# Side-chain replacements in an antibody Fv against a CheW-like domain

Target, a CheW-like domain-containing protein from Xanthobacteraceae: MSTLEERRTIVVARCGDMRVGIPVDTVRKVIAAPLPSPLPEAPAIVAGLLNLHGEPLVVVDLARRGGGARDAITLASRIVVVETPSQQFGLLCETVEGVRVIGAQDWLALDEIVPGIGYLAASAAGEEQLIVLRDPGTWLSASDVEDLRVAVDRHQSGLAS

Starting Fv: VH: EVKLEESGAELVRPGASVTLSCAASGYTFTDFHMHWVKQPPVGGLEWIGTLNPNSGSTAYNQNFKGRATLTADKSSSTAYMELRSLTSEDSAVYYCTRSVLIMIGEELYFALDYWGQGTSVTVSS VL: DIQMTQSPSSLSASLGGKVTITCQSSQDVESELGWYQHKPGKGPRLLIHYGKNLLPDIPSRFSGSGSGRDYSFSISNLEPEDTATYYCLQDEGEVRTFGAGTKLELK

The site combined the target's strand residues R8, T9, V11, R28 to V30, R78, E83 and V96 to V99 with helical V24 and D25 and nearby loops. Binder residues are marked VH or VL and numbered sequentially along each chain; unmarked residues are the target's. All structures and effects here were computed, and none was verified by measurement.

## VH F32I and VH L101F

For the VH F32I, VH L101F mutant, predicted affinity declined. VH I32 lost the packing on T9 and only grazed V24. VH F101 traded V99 for V27, R28 and K29, while VH F110 lost V27 and R28, suggesting that the new ring displaced its neighbor.

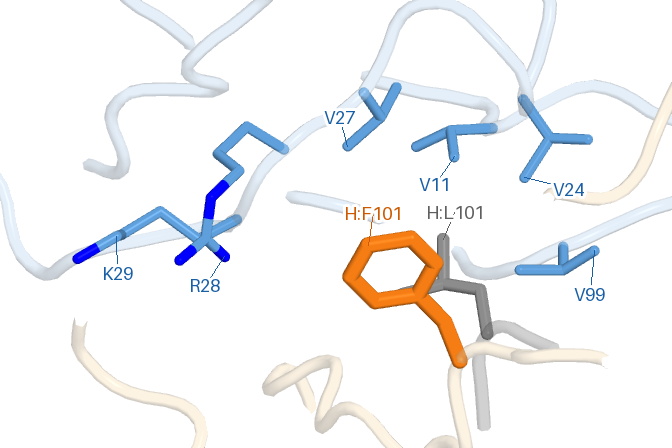
VH L101F beside V24, V27, R28 and K29, with the old side chain gray, the new one orange and target residues blue. Dashes in these pictures mark polar contacts in a single prediction; the text follows the consensus of the predictions, so the two can differ.

## VH E106D and VH F110Y

With VH E106D and VH F110Y, the modelled Fv associated about as readily as the best design so far. The shorter acid kept the salt bridge to R78. Tyrosine preserved the packing on V27 and R28 and added backbone hydrogen bonds to V24 and V27, but VH H33 stopped packing on D25.

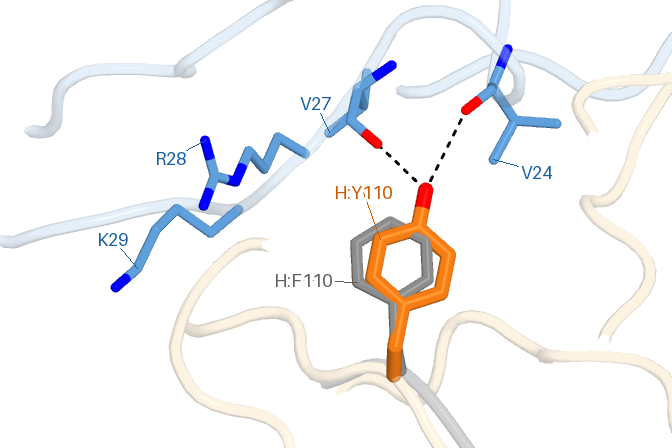
VH F110Y with V24, V27, R28 and K29.

## VH D31L and VH L108G

Carrying VH D31L and VH L108G, the binder was predicted to attach about as firmly. Leucine exchanged a salt bridge to R8 and hydrogen bonds to T9 and D25 for packing on T9 and V24. Glycine gave up packing on V11 and V30 for a backbone hydrogen bond to V30. The pose shifted, and new CDR-H3 contacts with V96 and V99 may have offset the losses.

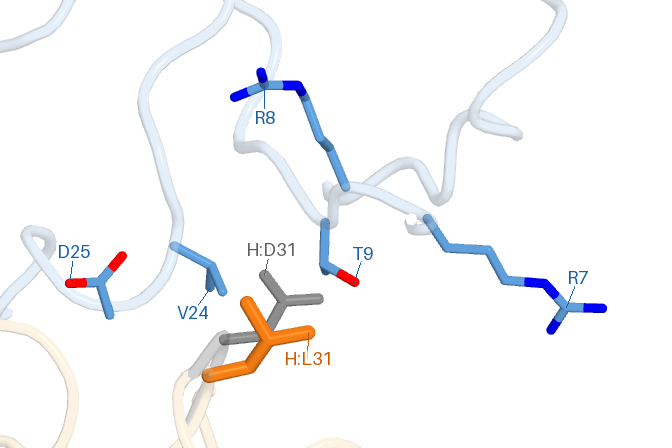
VH D31L with R8, T9, V24 and D25.

## VH S55N and VL E32Y

With VH S55N and VL E32Y, computed association was on par with the best design so far. VH N55 packed on P85, which serine had only brushed. VL Y32, replacing a residue without steady contacts, packed on K29 and hydrogen-bonded to the V30 backbone. The extra contacts brought no clear gain.

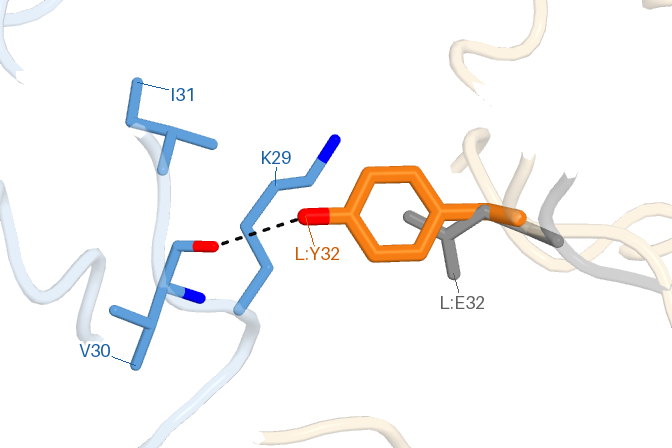
VL E32Y with K29, V30 and I31.

## VH D31G and VH N52A

Consider VH D31G with VH N52A, which greatly worsened predicted binding. No reliable pose emerged. Neither glycine nor alanine has a polar side chain, so the pair removed the groups that had bonded to R8, T9 and D25, a likely cause.

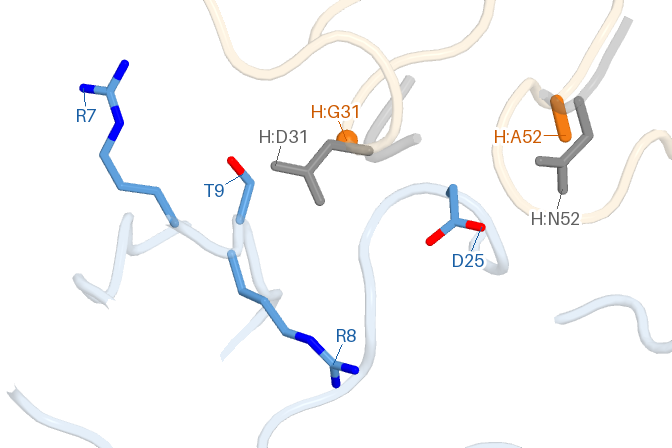
VH D31G and VH N52A with R7, R8, T9 and D25.

## VH T30V and VH N52D

For the VH T30V, VH N52D mutant, predicted affinity fell sharply. Its placement was uncertain. VH T30 had hardly touched the target, whereas VH N52 had hydrogen-bonded to D25. Aspartate lacks the amide's hydrogen-bond donor and would probably repel that acid.

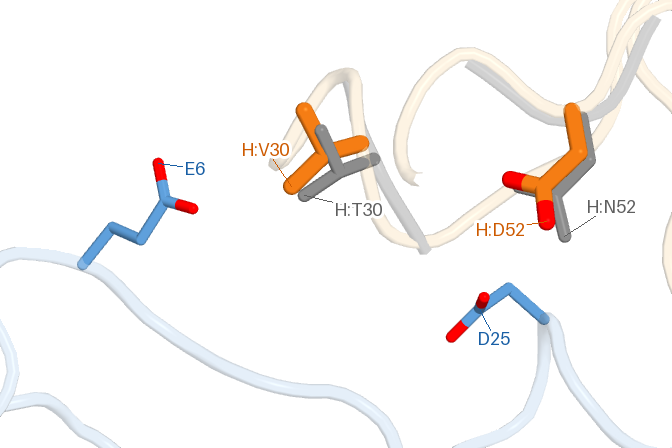
VH N52D and VH T30V, laid onto the earlier design's pose, with E6 and D25.

## VH E106R and VH F110L

With VH E106R and VH F110L, the modelled Fv associated far less readily. It found no dependable pose. Arginine put a positive charge where glutamate had paired with R78, and leucine removed the ring lying on V27 and R28. Either could have contributed.

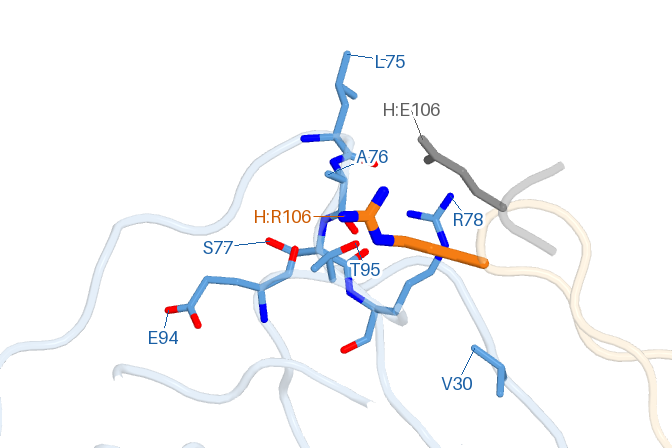
VH E106R, laid onto the earlier design's pose, with A76, S77, R78 and T95.

## VH D31W and VH E106I

Carrying VH D31W and VH E106I, the binder was expected to attach much less firmly. No convincing complex formed. Both replacements exchanged acids for hydrophobic side chains, presumably forfeiting the salt bridges to R8 and R78 together.

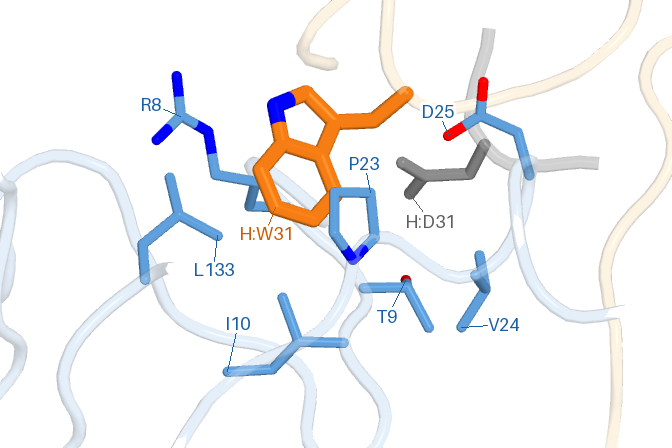
VH D31W with R8, T9, V24 and D25.

## VH S55V and VH E106K

With VH S55V and VH E106K, computed association was strongly disfavored. The pose was unresolved. Since VH S55 had only skimmed P85, the likelier cause was lysine facing R78, another charge reversal at VH 106.

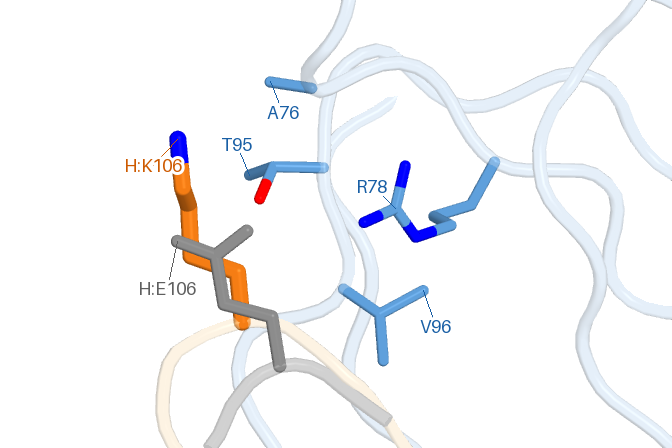
VH E106K with A76, R78, T95 and V96.

## VH N52H and VH M103V

Consider VH N52H with VH M103V, which made predicted binding much worse. The Fv could not be placed reliably. Histidine may have been unable to reproduce asparagine's hydrogen bonds to D25, and the shorter valine may have fallen short of G98, where methionine had rested.

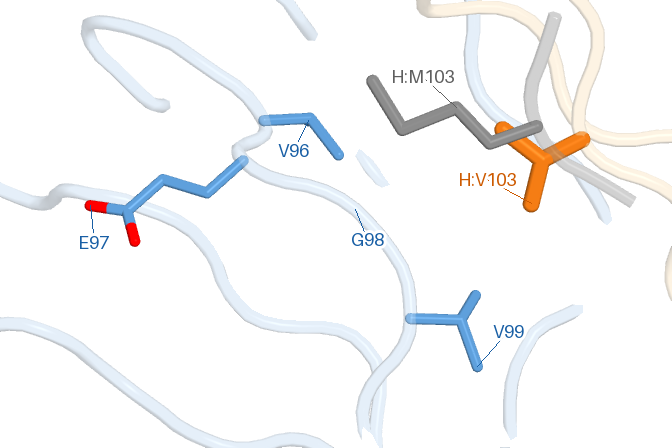
VH M103V with V96, E97, G98 and V99.

## VH D31V and VL E94W

For the VH D31V, VL E94W mutant, predicted affinity dropped steeply. Valine packed on T9 and V24 but lost the aspartate's polar bonds. Tryptophan packed on R28 and Q88, where glutamate had barely reached R28. The pose shifted and VH T28 lost its hydrogen bond to R7, as with VH D31L, but without the new CDR-H3 contacts.

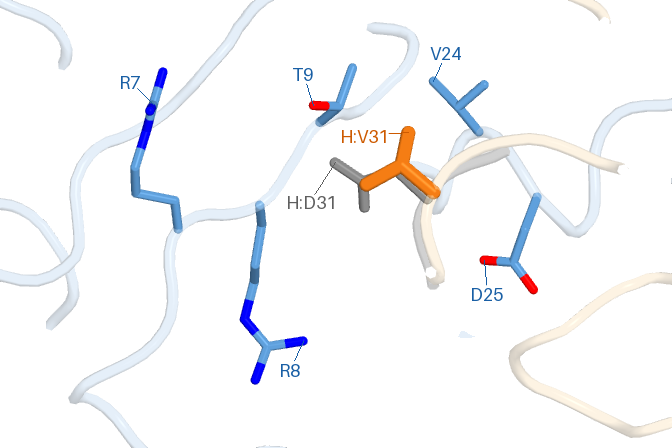
VH D31V with R7, R8, T9, V24 and D25.

## VH L108F and VL E94K

With VH L108F and VL E94K, the modelled Fv associated more readily than the best design so far. Phenylalanine kept V30 and exchanged V11 for V96, while lysine formed a new salt bridge with E83. VH E107 lost its bridge to R78. A ring suits a valine patch and a base suits E83, so either replacement may have helped. Both were carried forward.

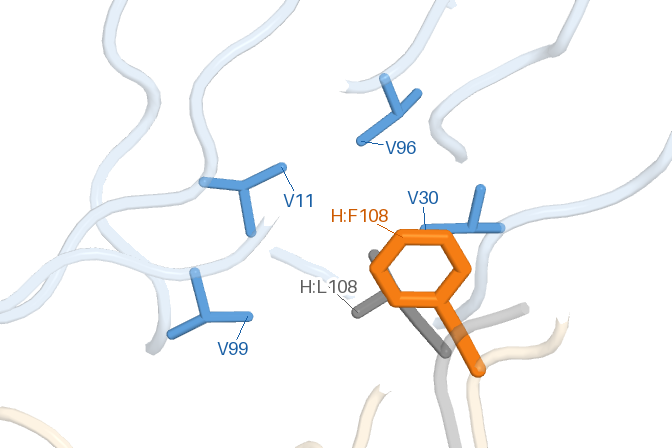
VH L108F with V11, V30, V96 and V99.

## VH G26Y and VH D31F

Carrying VH G26Y and VH D31F, the binder was predicted to attach far less firmly. No trustworthy pose remained. Tyrosine added bulk where glycine had grazed R7, and phenylalanine could not supply the aspartate's side-chain hydrogen bonding to T9.

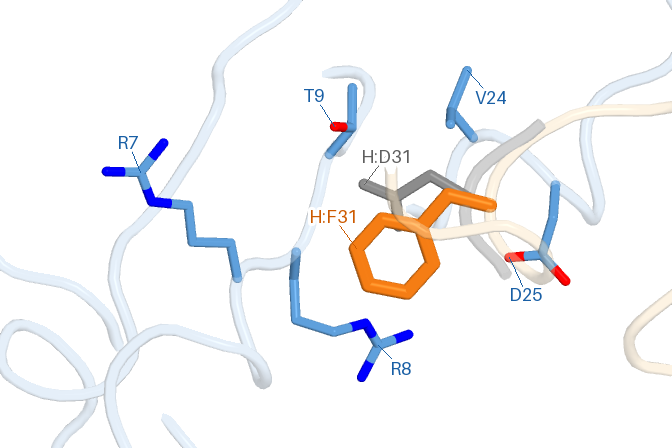
VH D31F with R7, R8, T9, V24 and D25.

## VH F32N and VH N54L

With VH F32N and VH N54L, computed association was heavily disfavored. The binding position was indeterminate. The pair removed a ring from T9 and V24 and replaced a hydrogen-bond partner of D25 with a nonpolar group; both losses plausibly mattered.

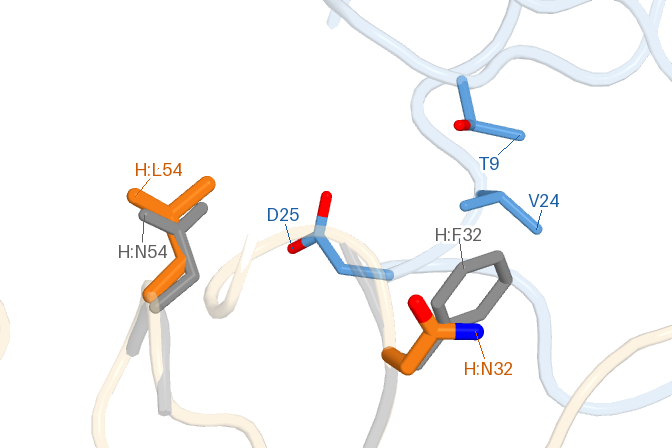
VH N54L and VH F32N with T9, V24 and D25.

## VH D31N and VL E30D

Consider VH D31N with VL E30D, which markedly weakened predicted binding. Despite its similar shape, asparagine kept only the packing on T9, losing the hydrogen bonds to T9 and D25. VL E30 had packed on and hydrogen-bonded to H53, which the shorter aspartate apparently could not reach. Two conservative replacements thus gave up polar contacts on both chains.

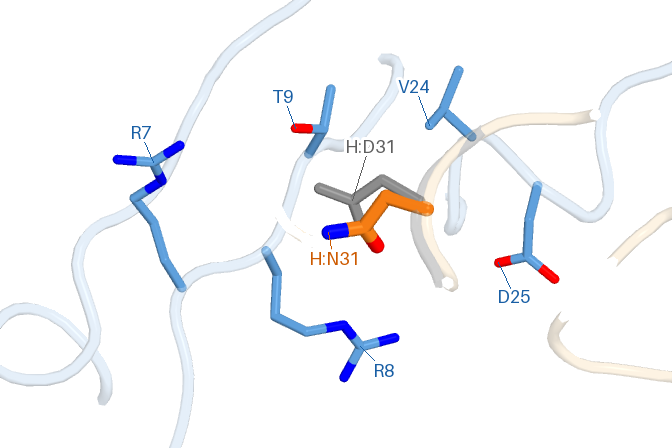
VH D31N with R7, R8, T9, V24 and D25.

## VH T30I and VH F32H

For the VH T30I, VH F32H mutant, predicted affinity improved. Threonine had only brushed D25, whereas isoleucine packed on R8, perhaps along the arginine's aliphatic stem. Histidine kept a ring against T9 but let go of V24. Both were carried forward, their separate contributions unknown.

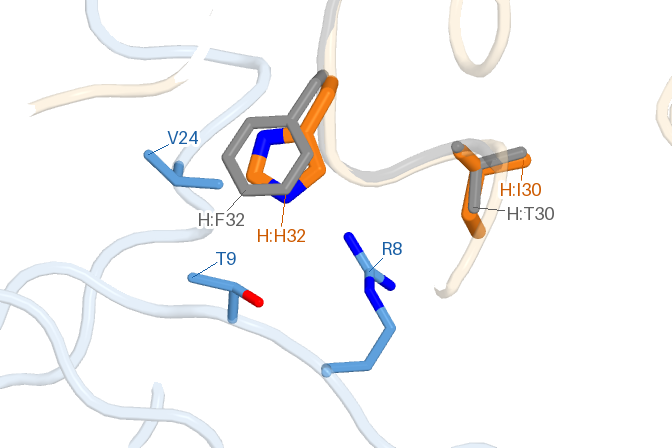
VH F32H and VH T30I with R8, T9 and V24.

## VH I30E and VH H32Q

With VH I30E and VH H32Q, the modelled Fv associated less readily than the best design so far. Glutamate abandoned the packing on R8 and sat near E6, where like charges probably repelled. Glutamine made only glancing contact with T9 and V24, and VH D31 lost its backbone hydrogen bond to D25.

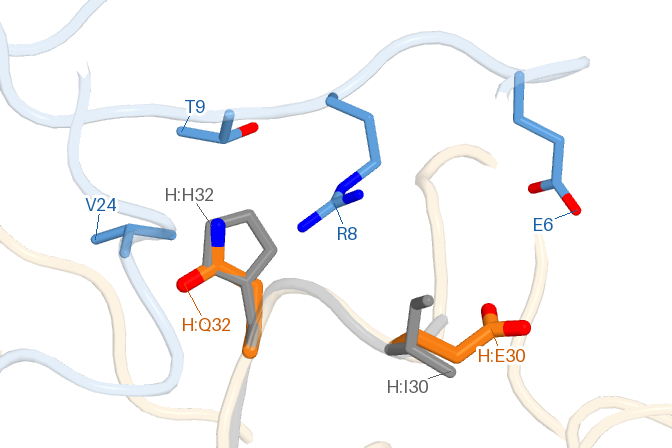
VH I30E and VH H32Q with E6, R8, T9 and V24.

## The resulting design

The best design overall carried VH T30I, VH F32H, VH L108F and VL E94K. It was predicted to bind far better than the starting Fv, with a confidently modelled interface.

Final Fv: VH: EVKLEESGAELVRPGASVTLSCAASGYTFIDHHMHWVKQPPVGGLEWIGTLNPNSGSTAYNQNFKGRATLTADKSSSTAYMELRSLTSEDSAVYYCTRSVLIMIGEEFYFALDYWGQGTSVTVSS VL: DIQMTQSPSSLSASLGGKVTITCQSSQDVESELGWYQHKPGKGPRLLIHYGKNLLPDIPSRFSGSGSGRDYSFSISNLEPEDTATYYCLQDEGKVRTFGAGTKLELK

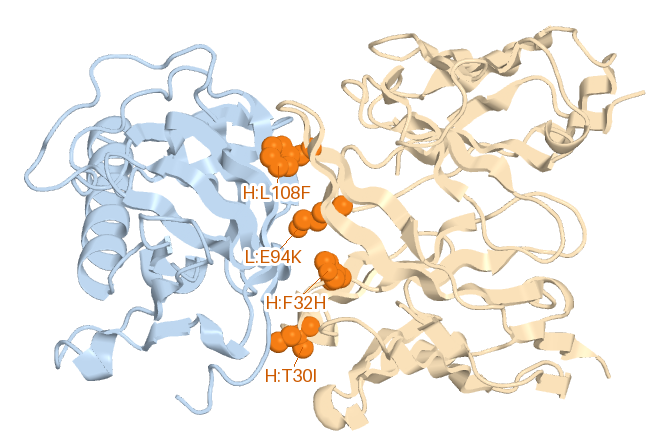
The whole final complex, with the target pale blue, the binder pale orange and side chains that differ from the start as orange spheres.

## What this target wants from a binder

The predictions favored a polar core: aspartate at VH 31 against R8 and T9, asparagines at VH 52 and VH 54 around D25, and an acid of either length at VH 106 facing R78. Leucine at VH 31 was tolerated, but only in a shifted pose alongside VH L108G.

Around that core, they favored isoleucine at VH 30 on R8, a ring at VH 32 on T9, leucine at VH 101 on V24 and V99, phenylalanine at VH 108 on V30 and V96, and an aromatic residue at VH 110 on V27 and R28. Glutamate at VL 30 reached H53, and lysine at VL 94 paired with E83, despite lying near R28.

The models argued against bases facing R78, acids beside D25 or E6, and trading the core's polar bonds for hydrophobic bulk. Because replacements always came in pairs, each single-position preference remains an inference.